# A minibinder for an HK97-gp10 family protein

## The starting design

The target was a putative phage morphogenesis protein of the HK97-gp10 family, from Sphingomonas, possibly a single domain of it. All structures and binding outcomes here were predicted by computer, not measured.

Target: MQMGIAMVGLRELDAALAQLGEAVATRIGKQAIRAGADVLQDAWARGAPFRPGAREKTWTLASGEKRSAYYGHLTENIRVGAVRPKKENAIVFKVTTGDAFWAYMLEFGWTDRSGKQHKQPWASAIYEQMKDGMVSAAADTLRDGIEAERAKIAGRLKAGQRGLSAAAVRSLRQQGRIS

Starting binder, 69 residues: DEDYVIYDEDEDELPGNLIVDLRLLLQRGDDDEDDPDGLTVTIIISMRPVPVPPDYIDDDDIDDFLLPQ

Predicted starting complex, target first:
Amino acid sequence: MQMGIAMVGLRELDAALAQLGEAVATRIGKQAIRAGADVLQDAWARGAPFRPGAREKTWTLASGEKRSAYYGHLTENIRVGAVRPKKENAIVFKVTTGDAFWAYMLEFGWTDRSGKQHKQPWASAIYEQMKDGMVSAAADTLRDGIEAERAKIAGRLKAGQRGLSAAAVRSLRQQGRIS
Amino acid sequence: DEDYVIYDEDEDELPGNLIVDLRLLLQRGDDDEDDPDGLTVTIIISMRPVPVPPDYIDDDDIDDFLLPQ
């Protein structure tokens, strides 16, 4: 089940990214998506429910293996990771609650030992609040990375260096960035 | 050098997690575009839970993780 989907086309950046080499575009894209992920990581870490002290929890996996963890605060379990995509046209990161197995229960509710019901939908509230900021951070980082790369290309041409591909030079001339 | 983990997309996810996926799609145009280097850039962000098994709810020790102090 997926919640709170945001899909944003960055039409003003399409042509600019197409002018850059594939490896450069991938590097800049990773920086951009990580910047978006970092926005949520910071927001979840600041806003997650806080409980002093944590107990060790032991699990038995389906394999029969036992797993133990000392769980710090929920805030300490918020992690960013890169994902190797199945399709090569994607750059993928995720923000997770790590080893904090209780994050789901806080969000969707639980019944305590006295029979009282509790619910603290912290994660979706923060995600919805930050969703536009995540997109903006990614878009701004992408834009800044493109501009920095264009500045490097322009500087090399002024110095008389021939470090650009023929396609990169052609595209820059089409945009009026060089002669 | 990086402070993040690298996952495979098919990797099993820990029950009880909440996950936000962020995708940057770099989609090449098809053969009928005027620009042979055409590219469409899209950001997709979504949140998804990994449900816990029901027996987690009845564990008395779990209240110590869940109740505020």

The binder lay along the target in extended strands, pairing backbone to backbone. Its first strand followed target Ala82 to Arg84, its second followed target Ile91 to Thr97, and its third followed the target's N-terminus. A short binder helix rested near target Phe101 and Trp102. Each candidate was built on the incumbent, the best design so far, and compared with it.

## The paired strands and their neighbors

It seemed that Leu18→Ala, Ile45→Val and Asp59→Asn together were highly unfavorable to predicted binding. Binder Leu18 had rested against target Ala103, Tyr104 and Trp122, Ile45 against target Tyr127 and Met134, and Asp59 had formed a salt bridge with target Lys57. No reliable pose emerged, so lost hydrophobic bulk was only a plausible cause.

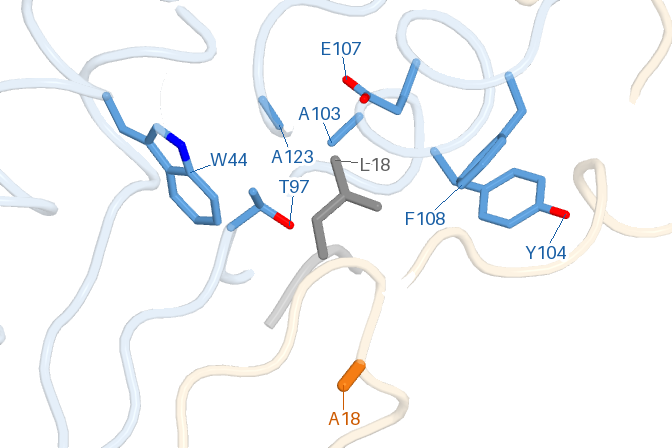
Leu18→Ala, overlaid on the earlier pose near target Ala103 and Tyr104, with the old side chain gray, the new one orange and target residues blue. Each close-up shows one of several predicted models, with close polar atoms joined by dashes; only those that persist from model to model count as bonds in the text.

With Glu2→Tyr, Arg23→Asp, Leu24→Gln and Leu66→Ile, the modelled interaction was severely undermined. Again the binder could not be placed with confidence. Its Leu24 had lain against target Gly29, Ile33 and Ile91, a nonpolar site that may disfavor an amide, while Leu66 had met target Trp102 and Trp110.

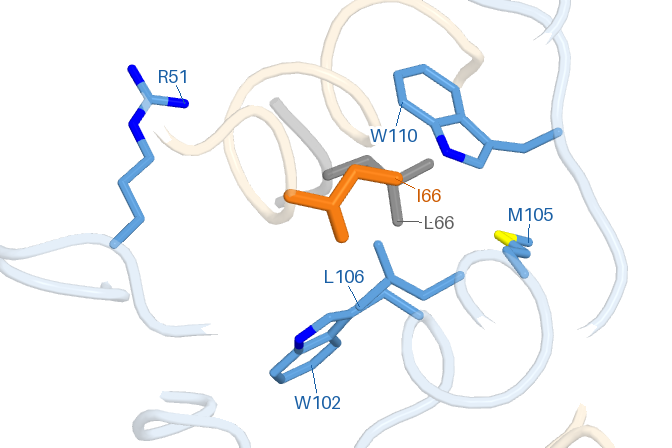
Leu66→Ile beside target Trp102, Met105, Leu106 and Trp110.

In the candidate with Asn17→Ser, Met47→Tyr, Pro49→Ala and Asp64→Arg, predicted binding was stronger, and it became the incumbent. Binder Tyr47 kept most of the methionine's packing and added hydrogen bonds to target Ser124 and the Gly4 backbone. Ala49, with the backbone NH that proline lacks, paired with target Met1. This longer pairing may have outweighed the bonds to target Thr97 and Arg113 surrendered at binder positions 17 and 64.

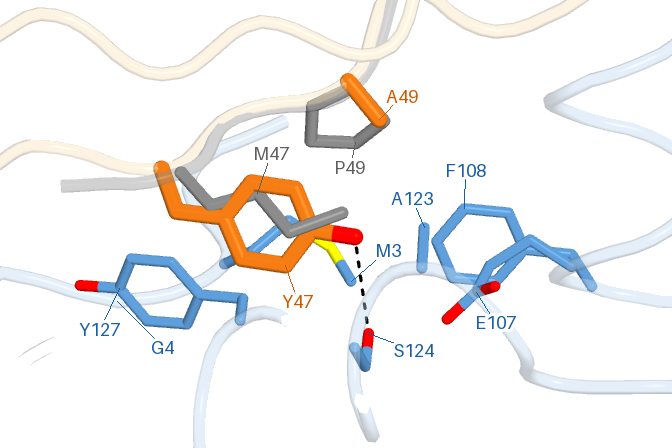
Met47→Tyr and Pro49→Ala near target Met3, Gly4, Ser124 and Tyr127.

Carrying Glu2→Asp, Leu22→Lys, Thr40→Val and Ile45→Leu, the binder was greatly impaired in predicted binding. Its Leu22 had nestled among target Ile33, Gly36, Ala37 and Met134, where burying a charge would probably be costly. Without a dependable pose, that explanation remained tentative.

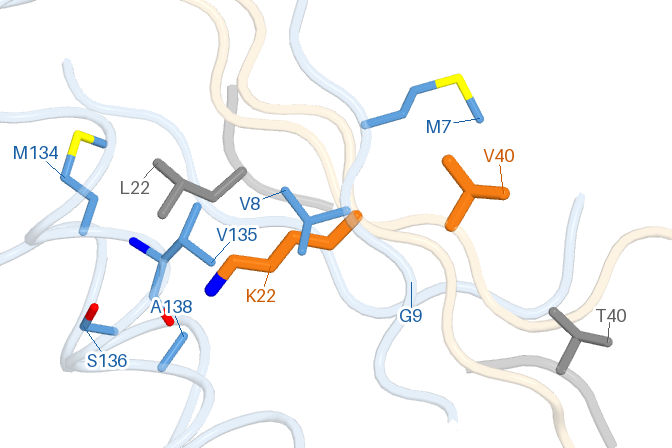
Leu22→Lys and Thr40→Val, overlaid on the earlier pose near target Met7, Val8, Met134 and Ala138.

The candidate with Leu14→Asn, Leu22→Ile and Leu24→Glu performed far worse than the incumbent in the prediction. Binder Ile22 lost target Ile33 and Gly36, and Asn14 only grazed target Asp99. Glu24 gave up both the leucine's packing and its backbone bond to target Ile91, suggesting again that this site disfavored polar groups.

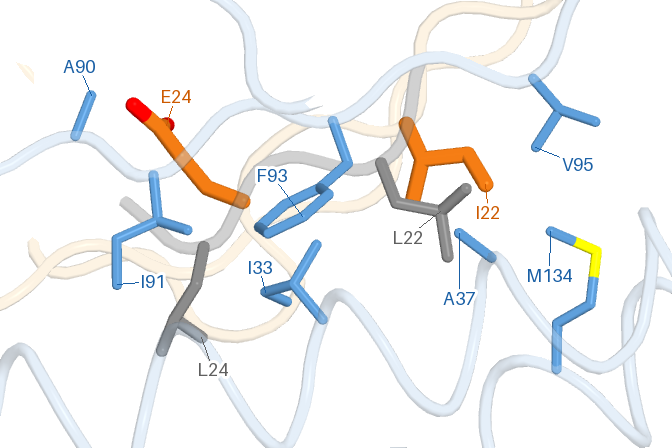
Leu22→Ile and Leu24→Glu near target Ile33, Ile91 and Met134.

A candidate with Ser17→Thr, Asp21→His, Leu22→Phe and Leu26→Met was expected to bind about as well as the incumbent, which stayed. Binder Phe22 extended to target Ala138, His21 met target Val83 and Val92, and Met26 reached target Ala25. Contacts lost by binder Tyr4 may have offset these gains.

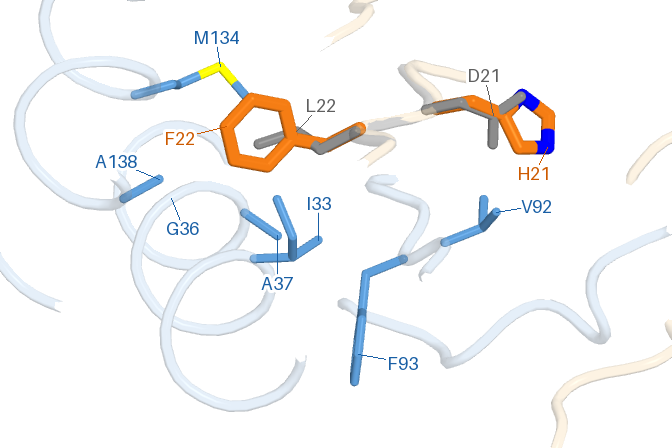
Leu22→Phe and Asp21→His near target Ile33, Val92, Met134 and Ala138.

Glu9→Tyr, Leu18→Val, Asp61→Tyr and Phe65→Ile appeared strongly unfavorable to computed binding. Binder Tyr9 lost the backbone pairing with target Arg84, and Tyr61 forfeited a salt bridge with target Lys57. The smaller Val18 and Ile65 no longer reached target Tyr104 and Phe101, respectively. Any of these losses could have contributed.

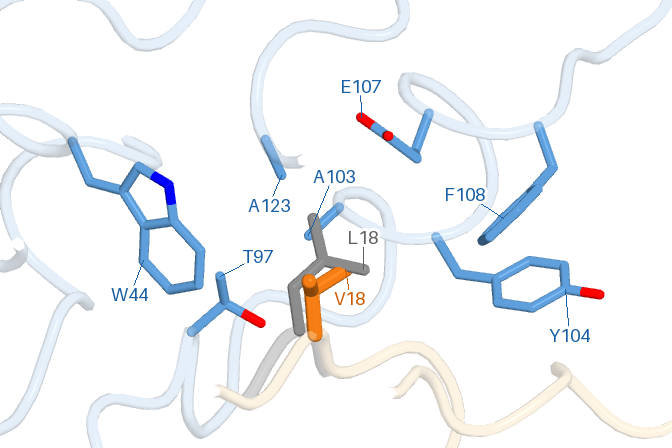
Leu18→Val among target Trp44, Thr97, Ala103 and Tyr104.

## Around the target's Asp14 helix

Following Tyr4→Ile, Val41→Lys, Pro51→Leu and Phe65→Asn, the predicted interaction was weakened. Binder Lys41 gained a salt bridge with target Asp14 but stopped packing against target Leu10. Asn65 abandoned the phenylalanine's contacts with target Tyr71, Phe101 and Trp102, an aromatic cluster that a small amide would probably cover poorly.

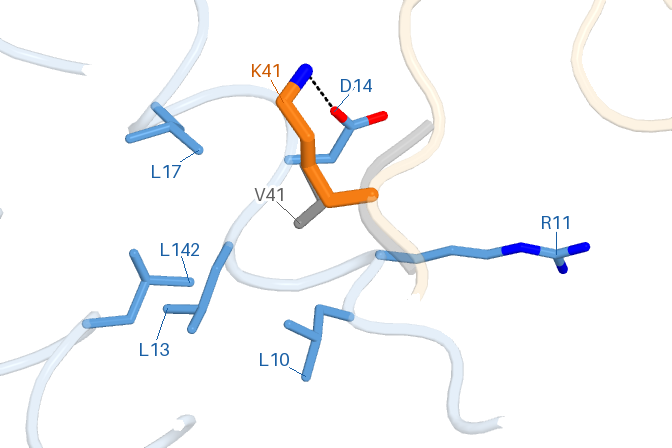
Val41→Lys beside target Leu10, Asp14 and Leu17.

In the candidate with Glu9→Asp, Ile19→Arg and Val41→Leu, modelled binding was about as strong as before, and the incumbent remained. Binder Leu41 kept the valine's contacts and added target Leu13, while Asp9 preserved pairing with target Arg84. Arg19 brought a like charge close to target Lys94, perhaps cancelling a gain.

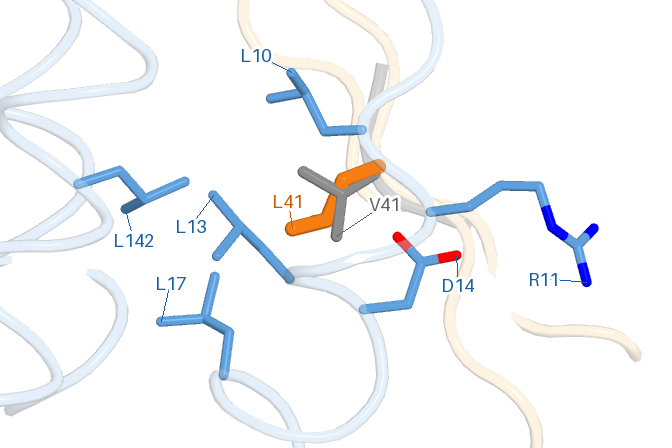
Val41→Leu beside target Leu10, Leu13, Asp14 and Leu17.

## Strand ends and hydrophobic sites

Carrying Leu14→Pro, Leu26→Met and Leu67→Asn, the binder improved in predicted binding and replaced the incumbent. Binder Pro14 sat against target Gly98 instead of Asp99, and Asn67 traded packing on target Trp110 for a hydrogen bond. Where leucine had made only glancing contact, Met26 reached target Ala25 and paired with the Asn89 backbone. Methionine had done the same in an earlier, neutral candidate, so it could not be credited alone.

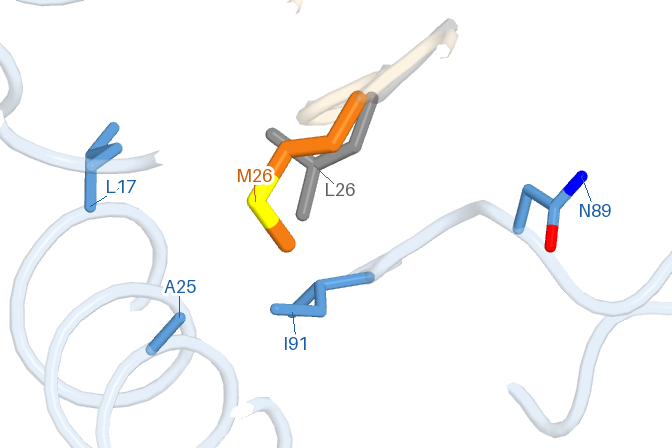
Leu26→Met near target Leu17, Ala25, Asn89 and Ile91.

The candidate with Leu22→Phe, Ile44→Val and Ser46→Thr was computed to perform on par with the incumbent and was not retained. Binder Phe22 exchanged target Ala37 for Ile33 and Ala138, Val44 added target Ile5, and Thr46 settled against target Gln2. Elsewhere a salt bridge to target Lys86 disappeared, possibly balancing the extra packing.

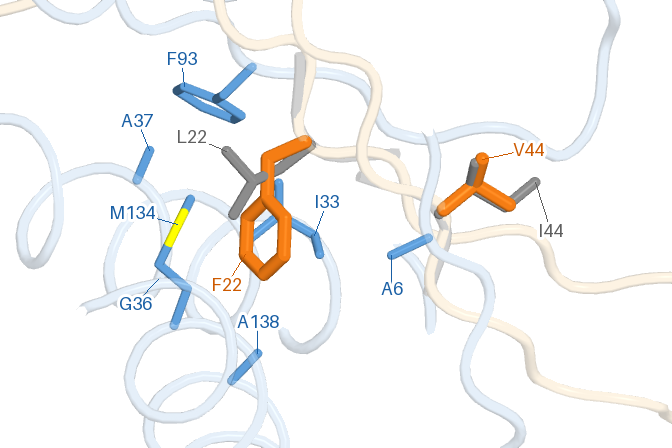
Leu22→Phe and Ile44→Val near target Ala6, Ile33, Met134 and Ala138.

With Glu13→Gln, Val41→Ala and Leu66→Gln, the binder was expected to hold the target less tightly. Its Gln13 reduced a salt bridge with target Lys94 to a hydrogen bond. Ala41 fell short of target Leu17, and Gln66 lost target Met105 and Trp110, so thinner hydrophobic coverage was a likely contributor.

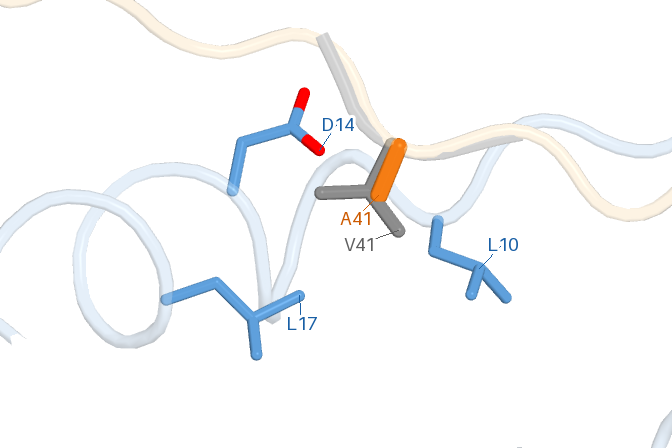
Val41→Ala beside target Leu10, Asp14 and Leu17.

Val5→Pro, Leu25→Ile and Asp37→Ser seemed inconsequential for predicted binding, leaving the incumbent in place. Binder Pro5 kept the backbone bond to target Ala82, presumably through its carbonyl, and added contact with target Gly81. Ile25 loosened from target Ala90, while Ser37 came against target Asp14 and Ala15.

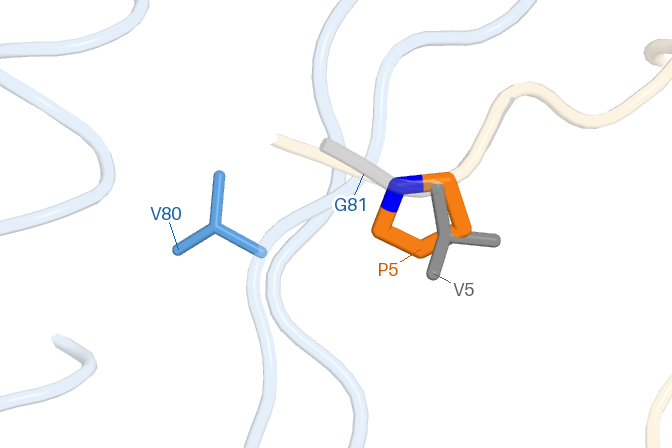
Val5→Pro near target Val80 and Gly81.

After Asp21→His, Leu22→Phe and Val41→Thr, the modelled interaction was essentially undisturbed, and the incumbent stood. Binder His21 leaned on target Lys94, and Phe22 spread to target Ile33, Leu40 and Val95. Thr41 lost the valine's packing and its pairing with target Leu10, but its hydroxyl bonded to target Asp14, which may have compensated.

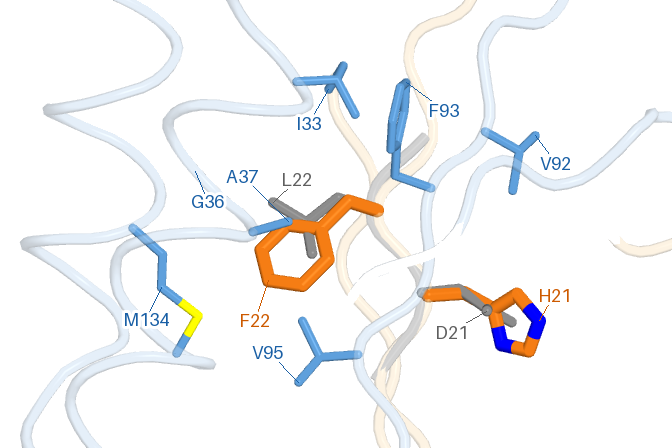
Leu22→Phe and Asp21→His near target Ile33, Phe93, Val95 and Met134.

In the candidate with Glu2→Asp, Val5→Glu, Ile45→Phe and Val52→Ile, predicted binding roughly matched the incumbent's, so nothing was carried forward. Binder Phe45 added target Ile5 and Val135 but lost its backbone bond to target Ala6, perhaps an even trade. Ile52 reached target Phe101, Glu5 kept pairing with target Ala82, and position 2 still made no lasting contact.

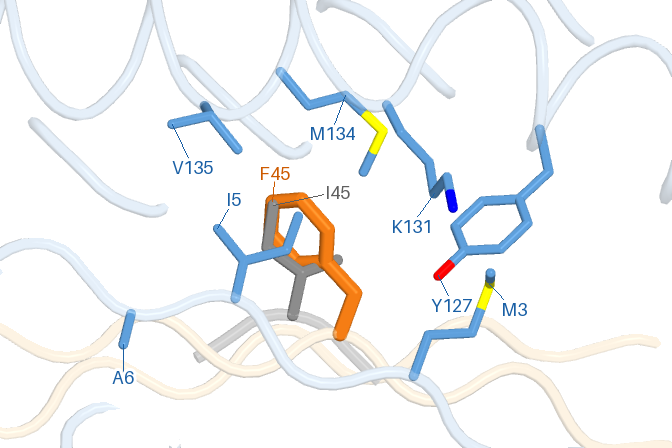
Ile45→Phe among target Ile5, Ala6, Tyr127, Met134 and Val135.

## The target's aromatic surfaces

Carrying Glu9→Asp, Val41→Ala and Phe65→Met, the binder was impaired in predicted binding. Its Ala41 retained only backbone pairing with target Leu10. Met65 still touched the target's aromatic cluster but lost target Ala54, Glu56 and Lys57. Since Asp9 had already appeared in a neutral candidate, the other substitutions were likelier causes.

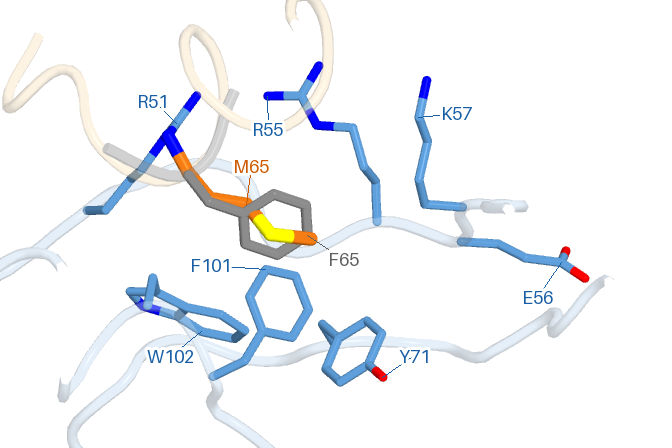
Phe65→Met near target Lys57, Tyr71, Phe101 and Trp102.

The candidate with Leu18→Phe, Ile43→Leu, Ile62→Val and Leu66→Phe performed worse than the incumbent in the model. Binder Phe18 touched more of the target, including Trp44 and Phe108, but Phe66 lost target Met105 and Leu106. Leu43 moved from target Leu10 to Val135, and Val62 from target Asp112 to Trp110. These shifts did not single out a cause.

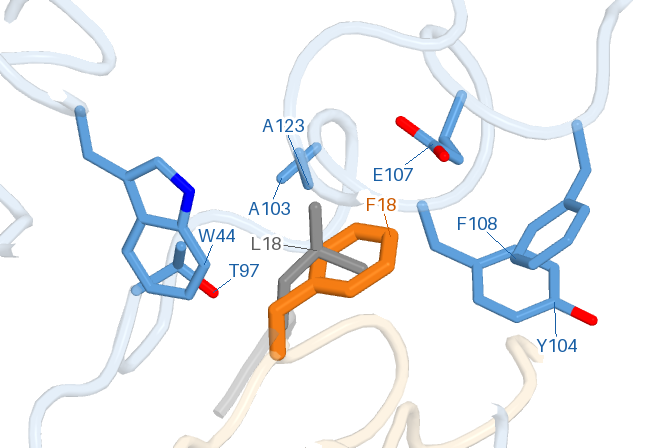
Leu18→Phe among target Trp44, Ala103, Tyr104 and Phe108.

## What the predictions favored

The best design overall had a confidently predicted interface and ranked above the start. It carried Asn17→Ser, Met47→Tyr, Pro49→Ala and Asp64→Arg, followed by Leu14→Pro, Leu26→Met and Leu67→Asn.

Final binder: DEDYVIYDEDEDEPPGSLIVDLRLLMQRGDDDEDDPDGLTVTIIISYRAVPVPPDYIDDDDIDRFLNPQ

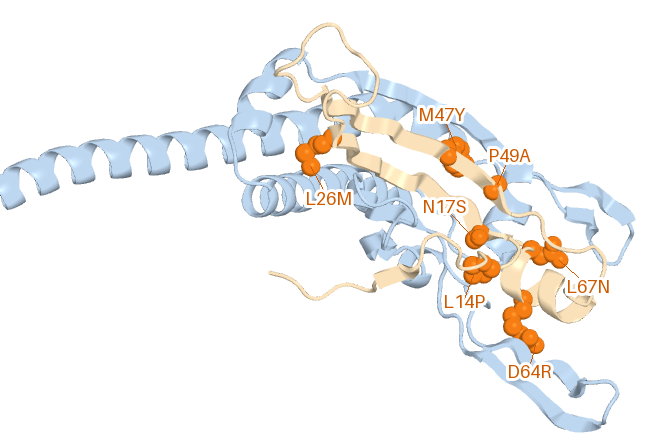
The final complex, with the target pale blue, the binder pale orange and the side chains that differ from the start as orange spheres.

No substitution was tested alone, so these preferences remained inferences. The predictions favored long backbone pairing with the target's strands, out to target Met1 and Asn89, as supplied by binder Tyr47, Ala49 and Met26.

Hydrophobic side chains appeared to anchor that pairing. Binder positions 18 and 24 did best with leucine, facing target Tyr104 and Ile33, respectively. Position 22, beside target Met134, accepted leucine or phenylalanine, and position 45, beside target Tyr127, isoleucine or phenylalanine. Position 41 tolerated valine, leucine or threonine near target Leu10 and Asp14. In the binder helix, Phe65 and Leu66 were preferred against the aromatic surface around target Trp102.

The predictions argued against a charge at binder position 22, polar groups at 24, alanine or lysine at 41, and any of the replacements tried at 18, 65 and 66. Extra bulk alone brought no evident benefit, as phenylalanine at 22 repeatedly added contacts without improving predicted binding.